# Reading a nanobody interface, substitution by substitution

The target is a DUF1877 domain-containing protein from Ruminococcus.

Target sequence: MGMYAGYYRISDAELEQLRQLEERALLEQAEELTEDETAEACDLDKMWDALHFVLTGDVLSDAADHDPLSEAVCGSVFLARQIHVGGIPSNRVKEIAQALHEVDFAARLAALQMSDFAAAEIYPNIWDRPEEEDDIRAELPEYFADLQAFYDNAAEQGNAVLVMIG

Starting nanobody, numbered sequentially along the chain: EVQLVESGGGVVQPGGSLRLSCAASGFIFRYYGMSWVRQAPGKGPEWVSSIRGNGGTTLYADSVKGRFTISRDNSKNTLYLQMNSLRPEDTALYYCARDRFNGGEGSFDVSSQGTLVTVSS

A model of the two together, with the target as the first chain:
């Protein structure tokens, strides 16, 4: 079973409620928020680490680091670590949405070889499979577009964002 | 084989300075965030400072802010810790570690053996 990334629109009030909880209670409340059938979600499957690498050129760090492109993937504040839960307040969501629009994703991806992902040990370990390269290169721009659309919608609606990776 | 080899430890008087170095090999250094961790005698590990792969973001434990500076030279695959205004409570084994986000588990997947820093009069 792999590590999947999900992105969920929540209110600033819901984000603040999560910040007040101890980790066990926080994880239970976060799971309830993500089960809402009316919530619009973005699913990056297992490709979140690769997407981050294309966006930033770096391996994803354990700590929040104020880069809006890293925050788009893992959150602006880290709320839980047993299963990663990150949060982004609504005012920062707007800045992240803008930062994503400034990215020439196709150019960044074109500058990378599969061996770069392998050398950086990017999750998942699929980068030494030449038969998969065309599919990977087709999928990553689609995941980027999904993430960009998600952040655009969240920014337009004045939402905060909940990030769950696990 | 990923390797981190540190140097620069020693004995120094309170108020003094030391500069630690950590030489990295076996991986693409510029891609990874790096950290310094210390362990005082009889205590558990304590995170000291971290730096992003591109050198842009640095973070510090409250106990060392203003006194310690983390830096890196990606052309030399080397991480540094400049330690100023040293205090006896900074006495510890200092080691460097490679940061790696892994979905909420501990951050450090590779660490060095450590170099002893002793601050005493």
């Amino acid at each position: 079973m792999g590590m999947y990334a999900g992105y969920y629109r929540i209110s600033d009030a819901e984000l603040e409620q999560l910040r007040q909880l101890e980790e066990r209670a926080l994880l239970e409340q976060a799971e309830e928020l993500t089960e809402d059938e009316t919530a619009e979600a973005c699913d990056l499957d297992k490709m979140w680490d690769a997407l981050h690498f294309v966006l930033t050129g770096d391996v994803l760090s354990d700590a929040a680091d104020h880069d809006p492109l890293s925050e788009a993937v893992c959150g602006s504040v880290f709320l839980a670590r047993q299963i990663h839960v990150g949060g982004i307040p609504s005012n920062r969501v707007k800045e992240i949405a803008q930062a994503l629009h400034e990215v020439d994703f196709a150019a960044r991806l074109a500058a990378l070889q599969m061996s770069d992902f392998a050398a950086a040990e990017i999750y998942p370990n699929i980068w030494d499979r030449p038969e998969e390269e065309d599919d990977i290169r087709a999928e990553l721009p689609e995941y980027f577009a999904d993430l960009q659309a998600f952040y655009d919608n969240a920014a337009e609606q004045g939402n905060a964002v909940l990030v769950m990776i696990g | 084989e990923v390797q981190l080899v540190e140097s620069g430890g020693g004995v120094v008087q309170p108020g003094g300075s030391l500069r630690l170095s950590c030489a990295a090999s076996g991986f693409i250094f510029r891609y990874y965030g790096m950290s310094w961790v210390r362990q005082a005698p009889g205590k558990g590990p304590e995170w000291v400072s971290s730096i992003r792969g591109n050198g842009g973001t640095t973070l510090y434990a409250d106990s060392v802010k203003g006194r310690f500076t983390i830096s890196r030279d990606n052309s030399k695959n080397t991480l540094y810790l400049q330690m100023n205004s040293l205090r006896p409570e900074d006495t510890a084994l200092y080691y460097c570690a490679r940061d790696r986000f892994n979905g909420g588990e501990g951050s450090f997947d590779v660490s060095s053996q450590g170099t002893l820093v002793t601050v005493s009069s």

Every structure and outcome here comes from computation, and nothing has been measured.

## Trial 1: N54K + R100F

With N54K + R100F, the modelled interface deteriorates, so the starting nanobody remains the parent sequence, the best design so far. R100, in the binder's CDR3 loop, forms a salt bridge with target D49, rests against target V59 and hydrogen-bonds to the backbone of target E121. N54, in CDR2, only grazes target D58.

The variant cannot be placed reliably on the target. Phenylalanine offers neither arginine's charge nor its side-chain hydrogen bonds, which is a plausible cause, though N54K may also contribute.

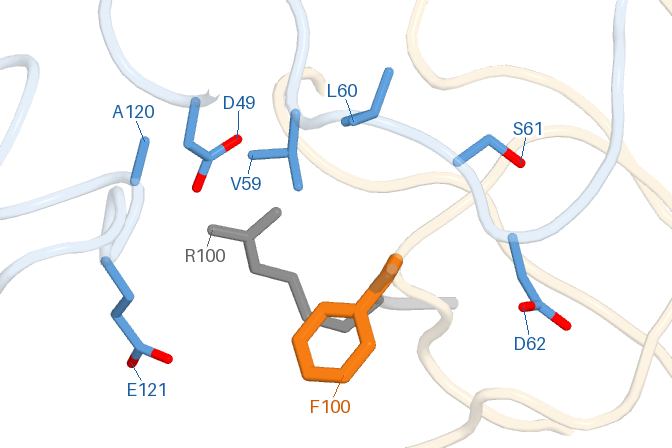
R100F overlaid on the parent's pose near target D49, V59 and E121, with the old side chain gray, the new one orange and target residues blue. These views use one predicted model apiece and draw its polar contacts as dashes; only those that persist from model to model count as bonds in the text.

## Trial 2: Y32F + R98L

Y32F + R98L makes the modelled interface deteriorate, and both substitutions are dropped. In the parent sequence, CDR1 residue Y32 lies against target V59 and hydrogen-bonds to the backbone of target A120. R98, at the base of CDR3, pairs with target E121. Each substitution removes a polar group that engages the target, but the variant's pose is too uncertain to show which loss matters.

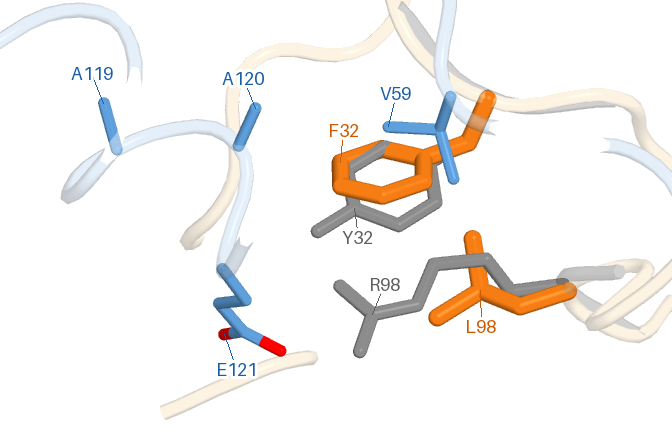
Y32F + R98L overlaid on the parent's pose, beside target V59, A120 and E121.

## Trial 3: N54D

After N54D, the modelled interface is about the same, and the parent sequence stays. The binder's asparagine makes only marginal contact with target D58, and aspartate puts a second negative charge close to it. Repulsion might be expected, but perhaps the contact is too loose for it to count.

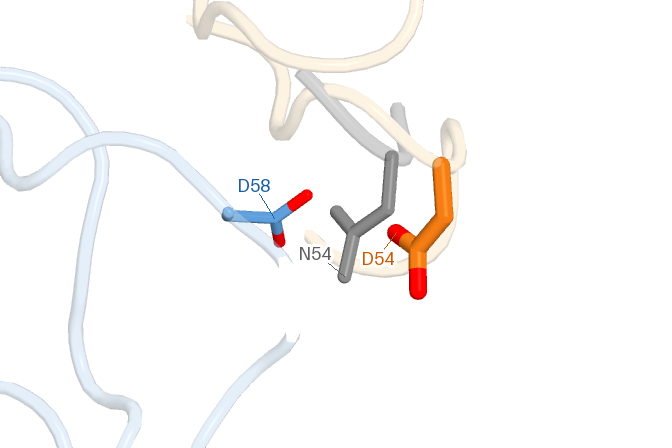
N54D next to target D58.

## Trial 4: R52K

R52K leaves the modelled interface essentially unchanged and is not adopted. From CDR2, R52 forms salt bridges with D58, D65 and D67 in an acidic loop of the target. Lysine keeps those bridges while giving up arginine's close packing against D65 and D67. Positive charge therefore seems to be the main requirement here.

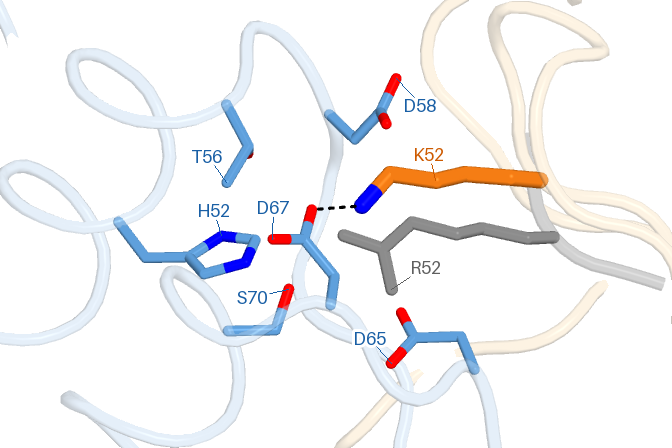
R52K among target D58, D65 and D67.

## Trial 5: Y32F + N54S

Under Y32F + N54S, the modelled interface improves greatly, and this variant becomes the parent sequence. Binder F32 loses tyrosine's hydrogen bond but now nestles against target A120 and E121 as well as V59. Binder S54 hydrogen-bonds to target D58 through both its backbone and its side chain, a short hydroxyl being a natural partner for a nearby carboxylate.

Elsewhere, binder Y31 gains packing with target A119, and binder R52 with target D58. Neither substitution is tested alone, so the gain belongs to the pair. Still, F32's presence here suggests that R98L is the likelier problem in trial 2.

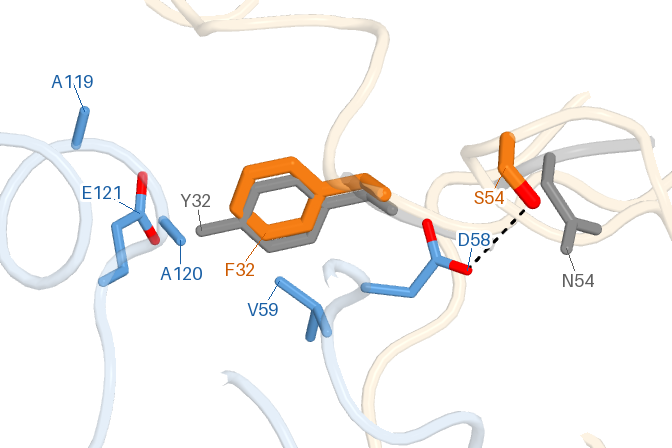
Y32F + N54S with target D58, V59, A120 and E121.

## Trial 6: R52K + R100L

The next pair is R52K + R100L, and the modelled interface deteriorates sharply. The variant has no dependable pose and is set aside. In the parent sequence, R52 engages the target's acidic loop and hydrogen-bonds to target S70, while R100 links target D49 to the backbone of E121.

Since R52K is tolerated in trial 4, albeit in an earlier parent, suspicion falls on R100L. Leucine could supply hydrophobic contact with target V59, but it cannot replace the salt bridge.

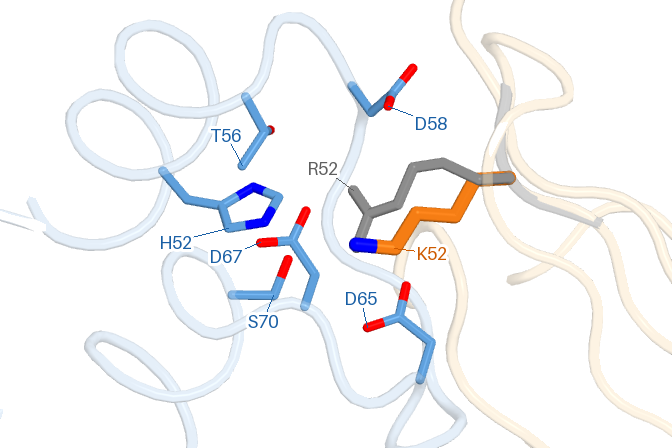
R52K overlaid on the parent's pose, near target D58, D65, D67 and S70.

## Trial 7: G104Q + G106K

G104Q + G106K gives side chains to two CDR3 positions, and the modelled interface improves. Both substitutions are carried forward. Binder Q104 only brushes target R81 and Q82, much as glycine brushes R81. Binder K106 turns a faint contact with target D62 into real packing.

Nearby, binder F101 trades contact with target D62 for S61, and binder D99 loses a hydrogen bond to the D62 backbone. Lysine's charge may suit this acidic neighbourhood, although no salt bridge appears and the two effects are not separated.

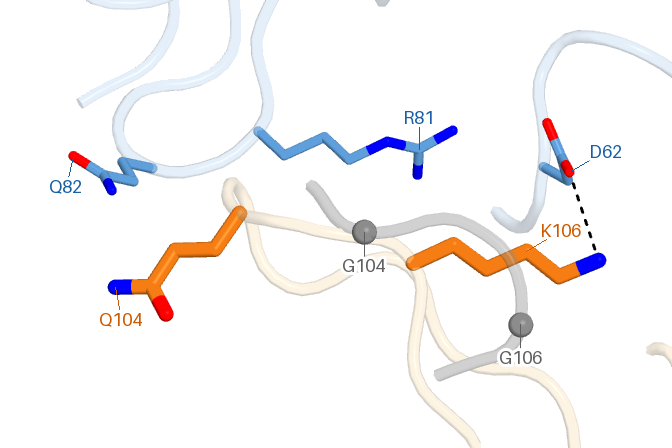
G104Q + G106K near target D62, R81 and Q82, with the previous binder overlaid on the new pose.

## Trial 8: F101W

With F101W, the modelled interface holds roughly steady, so phenylalanine stays. This CDR3 residue sits in a largely hydrophobic patch formed by target W48, L60, S61, F78, H84 and I165, and shares a backbone hydrogen bond with L60.

Tryptophan reaches target C74 but gives up W48, I165 and that hydrogen bond. Binder G53 gains a backbone hydrogen bond to target D58, while binder L59 and R100 lose contacts with target D65 and A120, respectively. The larger ring appears to fit without any net advantage.

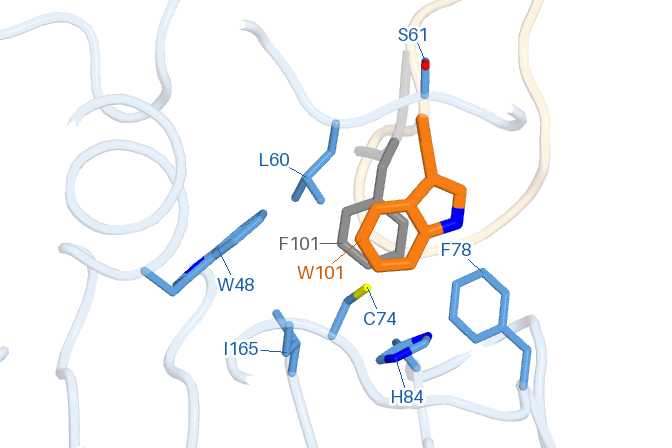
F101W among target W48, L60, C74, F78, H84 and I165.

## Trial 9: R98I + E105Y

R98I + E105Y causes the modelled interface to deteriorate severely, and neither substitution is kept. In the parent sequence, R98 forms its salt bridge with target E121, and the backbone of CDR3 residue E105 hydrogen-bonds to that of target R81.

No trustworthy pose emerges for the variant. As in trial 2, a hydrophobic residue at position 98 accompanies a setback, which points toward the lost salt bridge. A bulky tyrosine could also disturb the loop.

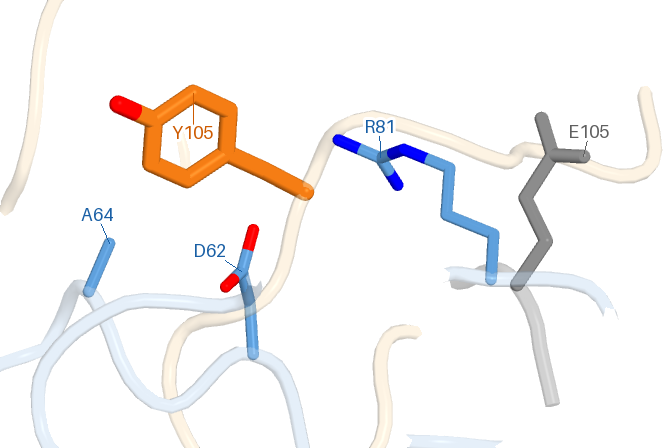
E105Y overlaid on the parent's pose, near target D62, A64 and R81.

## Trial 10: Q104R + K106G

When Q104R + K106G is applied, the modelled interface deteriorates, and the parent sequence is retained. Binder R104 skims target R81 and Q82 just as glutamine does, now bringing a positive charge near R81. Binder G106 keeps only glancing contacts with target D62 and R81, although binder F101 picks up packing with D62.

Alongside trial 7, this is consistent with a useful role for K106, but a penalty from R104 cannot be excluded.

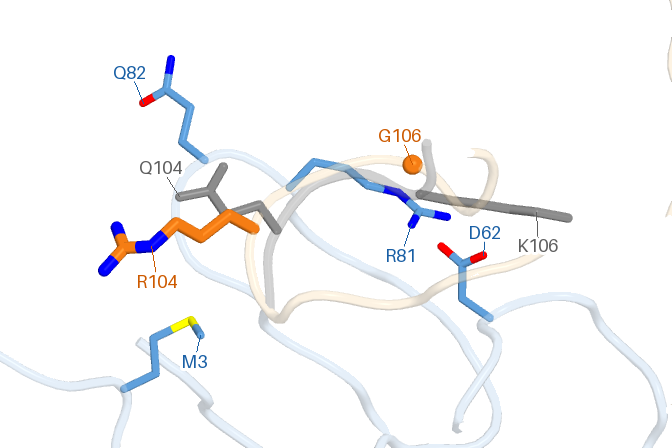
Q104R + K106G with target D62, R81 and Q82.

## Trial 11: I28T

I28T improves the modelled interface and joins the parent sequence. At this CDR1 position, isoleucine hardly reaches A119 on a target helix, whereas threonine settles against it. Hydrogen bonds also reappear from binder S54 to target D58 and from binder D99 to the backbone of target D62. The smaller, more polar side chain may let the nanobody seat itself more closely.

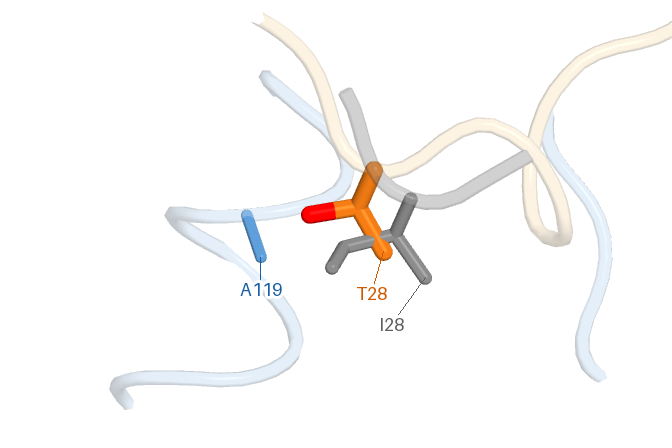
I28T beside target A119.

## Trial 12: E105D

E105D makes no appreciable difference to the modelled interface, and glutamate is kept. Shortening this binder side chain exchanges a slight contact with target Q82 for an equally slight one with R81. The charge is conserved and neither residue is closely engaged, which probably explains the tolerance.

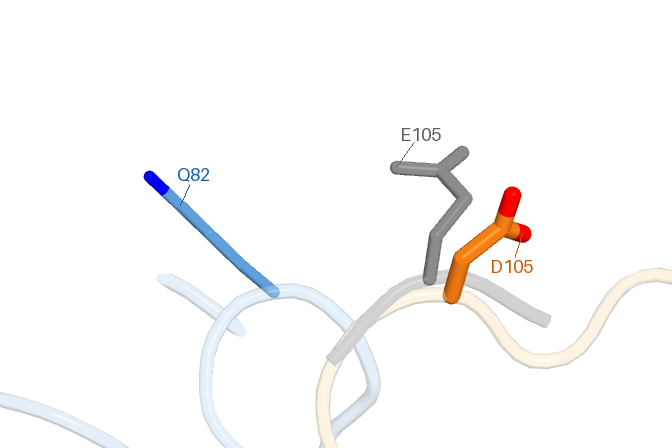
E105D near target Q82.

## Trial 13: Y31L

Following Y31L, the modelled interface deteriorates, so the parent sequence keeps its CDR1 tyrosine. Both residues lie against target F53, A119 and A120 and share a backbone hydrogen bond with target V59.

Leucine, however, cannot make tyrosine's hydrogen bond to target D116, and binder S54 also loses one to target D58. The site seems to reward a ring tipped with a hydroxyl over hydrophobic bulk alone.

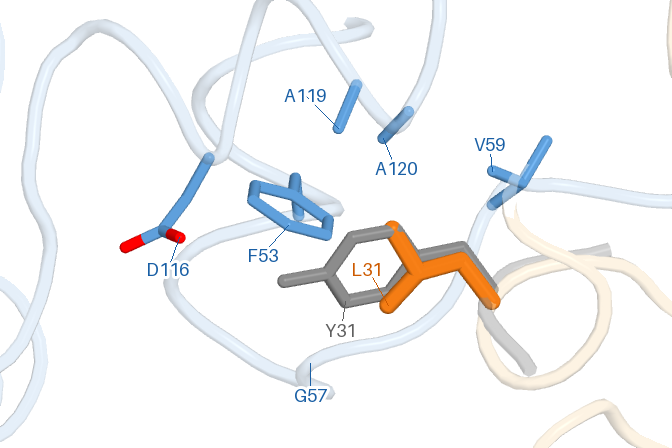
Y31L with target F53, V59, D116, A119 and A120.

## Trial 14: R52Y + G103Y

Combining R52Y + G103Y makes the modelled interface deteriorate steeply, and the pair is discarded. Binder Y52 offers a hydrogen bond to the backbone of target A64 in place of arginine's network with D58, D65, D67 and S70. In CDR3, G103 lightly borders target M3, W48, I83, H84 and I165, whereas Y103 leans on M3.

Binder T57 and L59 also lose their packing with target D65, and binder D99 its hydrogen bond to target S61. Removing the charge that lysine preserves in trial 4 is a likely cause, though crowding at position 103 is possible too.

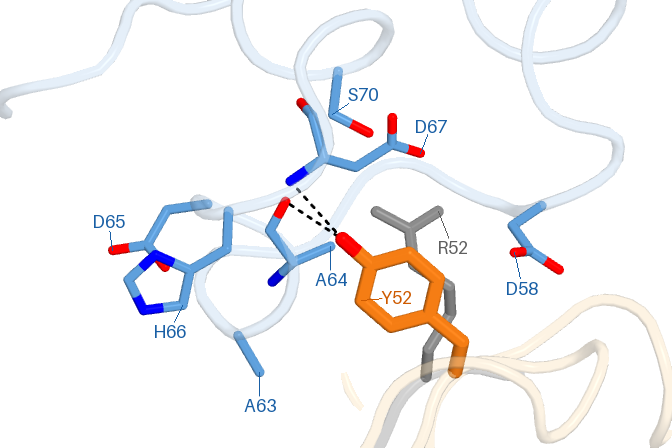
R52Y among target D58, A64, D65, D67 and S70.

## Trial 15: Y31I + R100Y

With Y31I + R100Y, the modelled interface deteriorates by a wide margin, and the parent sequence stands. The variant's placement is unreliable, so only the old contacts offer clues. Isoleucine lacks the hydroxyl that binder Y31 presents to target D116. Tyrosine lacks the charged group of binder R100, a residue that pairs with target D49 and hydrogen-bonds to the backbone of A120 and E121.

Every variant that replaces R100 fares worse, although each carries a second substitution.

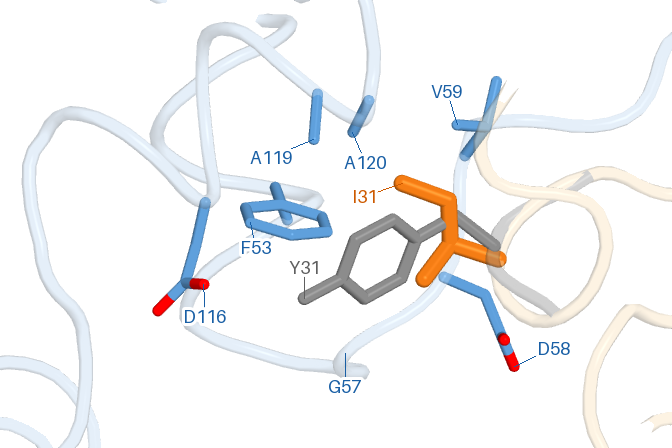
Y31I overlaid on the parent's pose, near target F53, V59, D116 and A120.

## Trial 16: F101H

F101H leads the modelled interface to deteriorate and is not carried forward. The binder's histidine keeps the backbone hydrogen bond to target L60, still contacts L60, S61 and H84, and adds a hydrogen bond to H84. It no longer packs against target W48, F78 or I165, and binder S54, L59 and D99 lose contacts as well. A smaller, polar ring apparently covers this hydrophobic patch less well than phenylalanine or tryptophan.

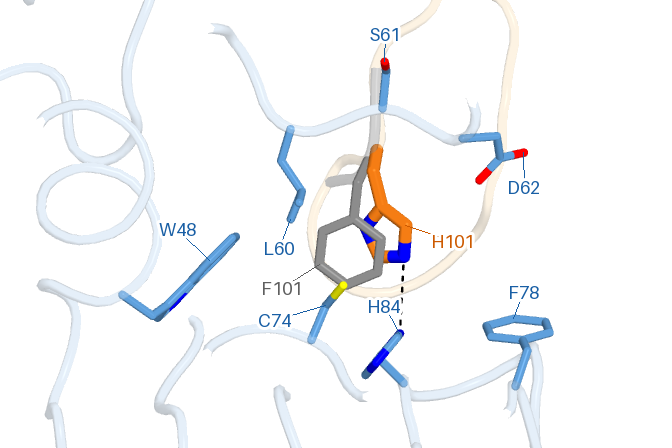
F101H with target W48, L60, F78 and H84.

## The best design

The best variant is the one from trial 11, which carries I28T + Y32F + N54S + G104Q + G106K. Its modelled interface improves greatly on the start and is predicted with confidence.

Final sequence: EVQLVESGGGVVQPGGSLRLSCAASGFTFRYFGMSWVRQAPGKGPEWVSSIRGSGGTTLYADSVKGRFTISRDNSKNTLYLQMNSLRPEDTALYYCARDRFNGQEKSFDVSSQGTLVTVSS

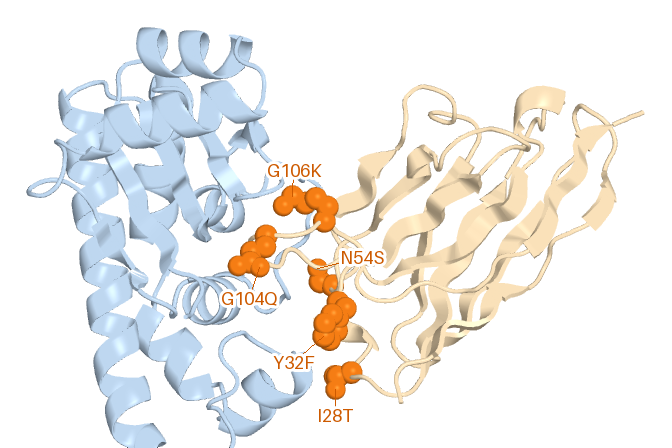
The whole final complex, with the target pale blue, the binder pale orange and side chains that differ from the start as orange spheres.

## What this target wants from a binder

The predictions favor positive side chains facing the target's acidic residues. Binder position 52 takes arginine, or lysine in the starting background, opposite target D58, D65 and D67. Binder R98 pairs with target E121 and binder R100 with target D49, though the evidence for both comes from paired substitutions.

They also favor a large hydrophobic ring at binder position 101, against target L60, F78 and H84, and tyrosine at 31, which combines packing with a hydrogen bond to target D116. Threonine at 28 fits beside target A119. Binder F32 with S54 adds packing and hydrogen bonds, and Q104 with K106 helps too, with the lysine resting on target R81 in the final model. Each of those gains is established only for the pair.

The changes to avoid, on these predictions, are uncharged residues at binder positions 52, 98 and 100, an aliphatic residue at 31, and a small polar ring at 101.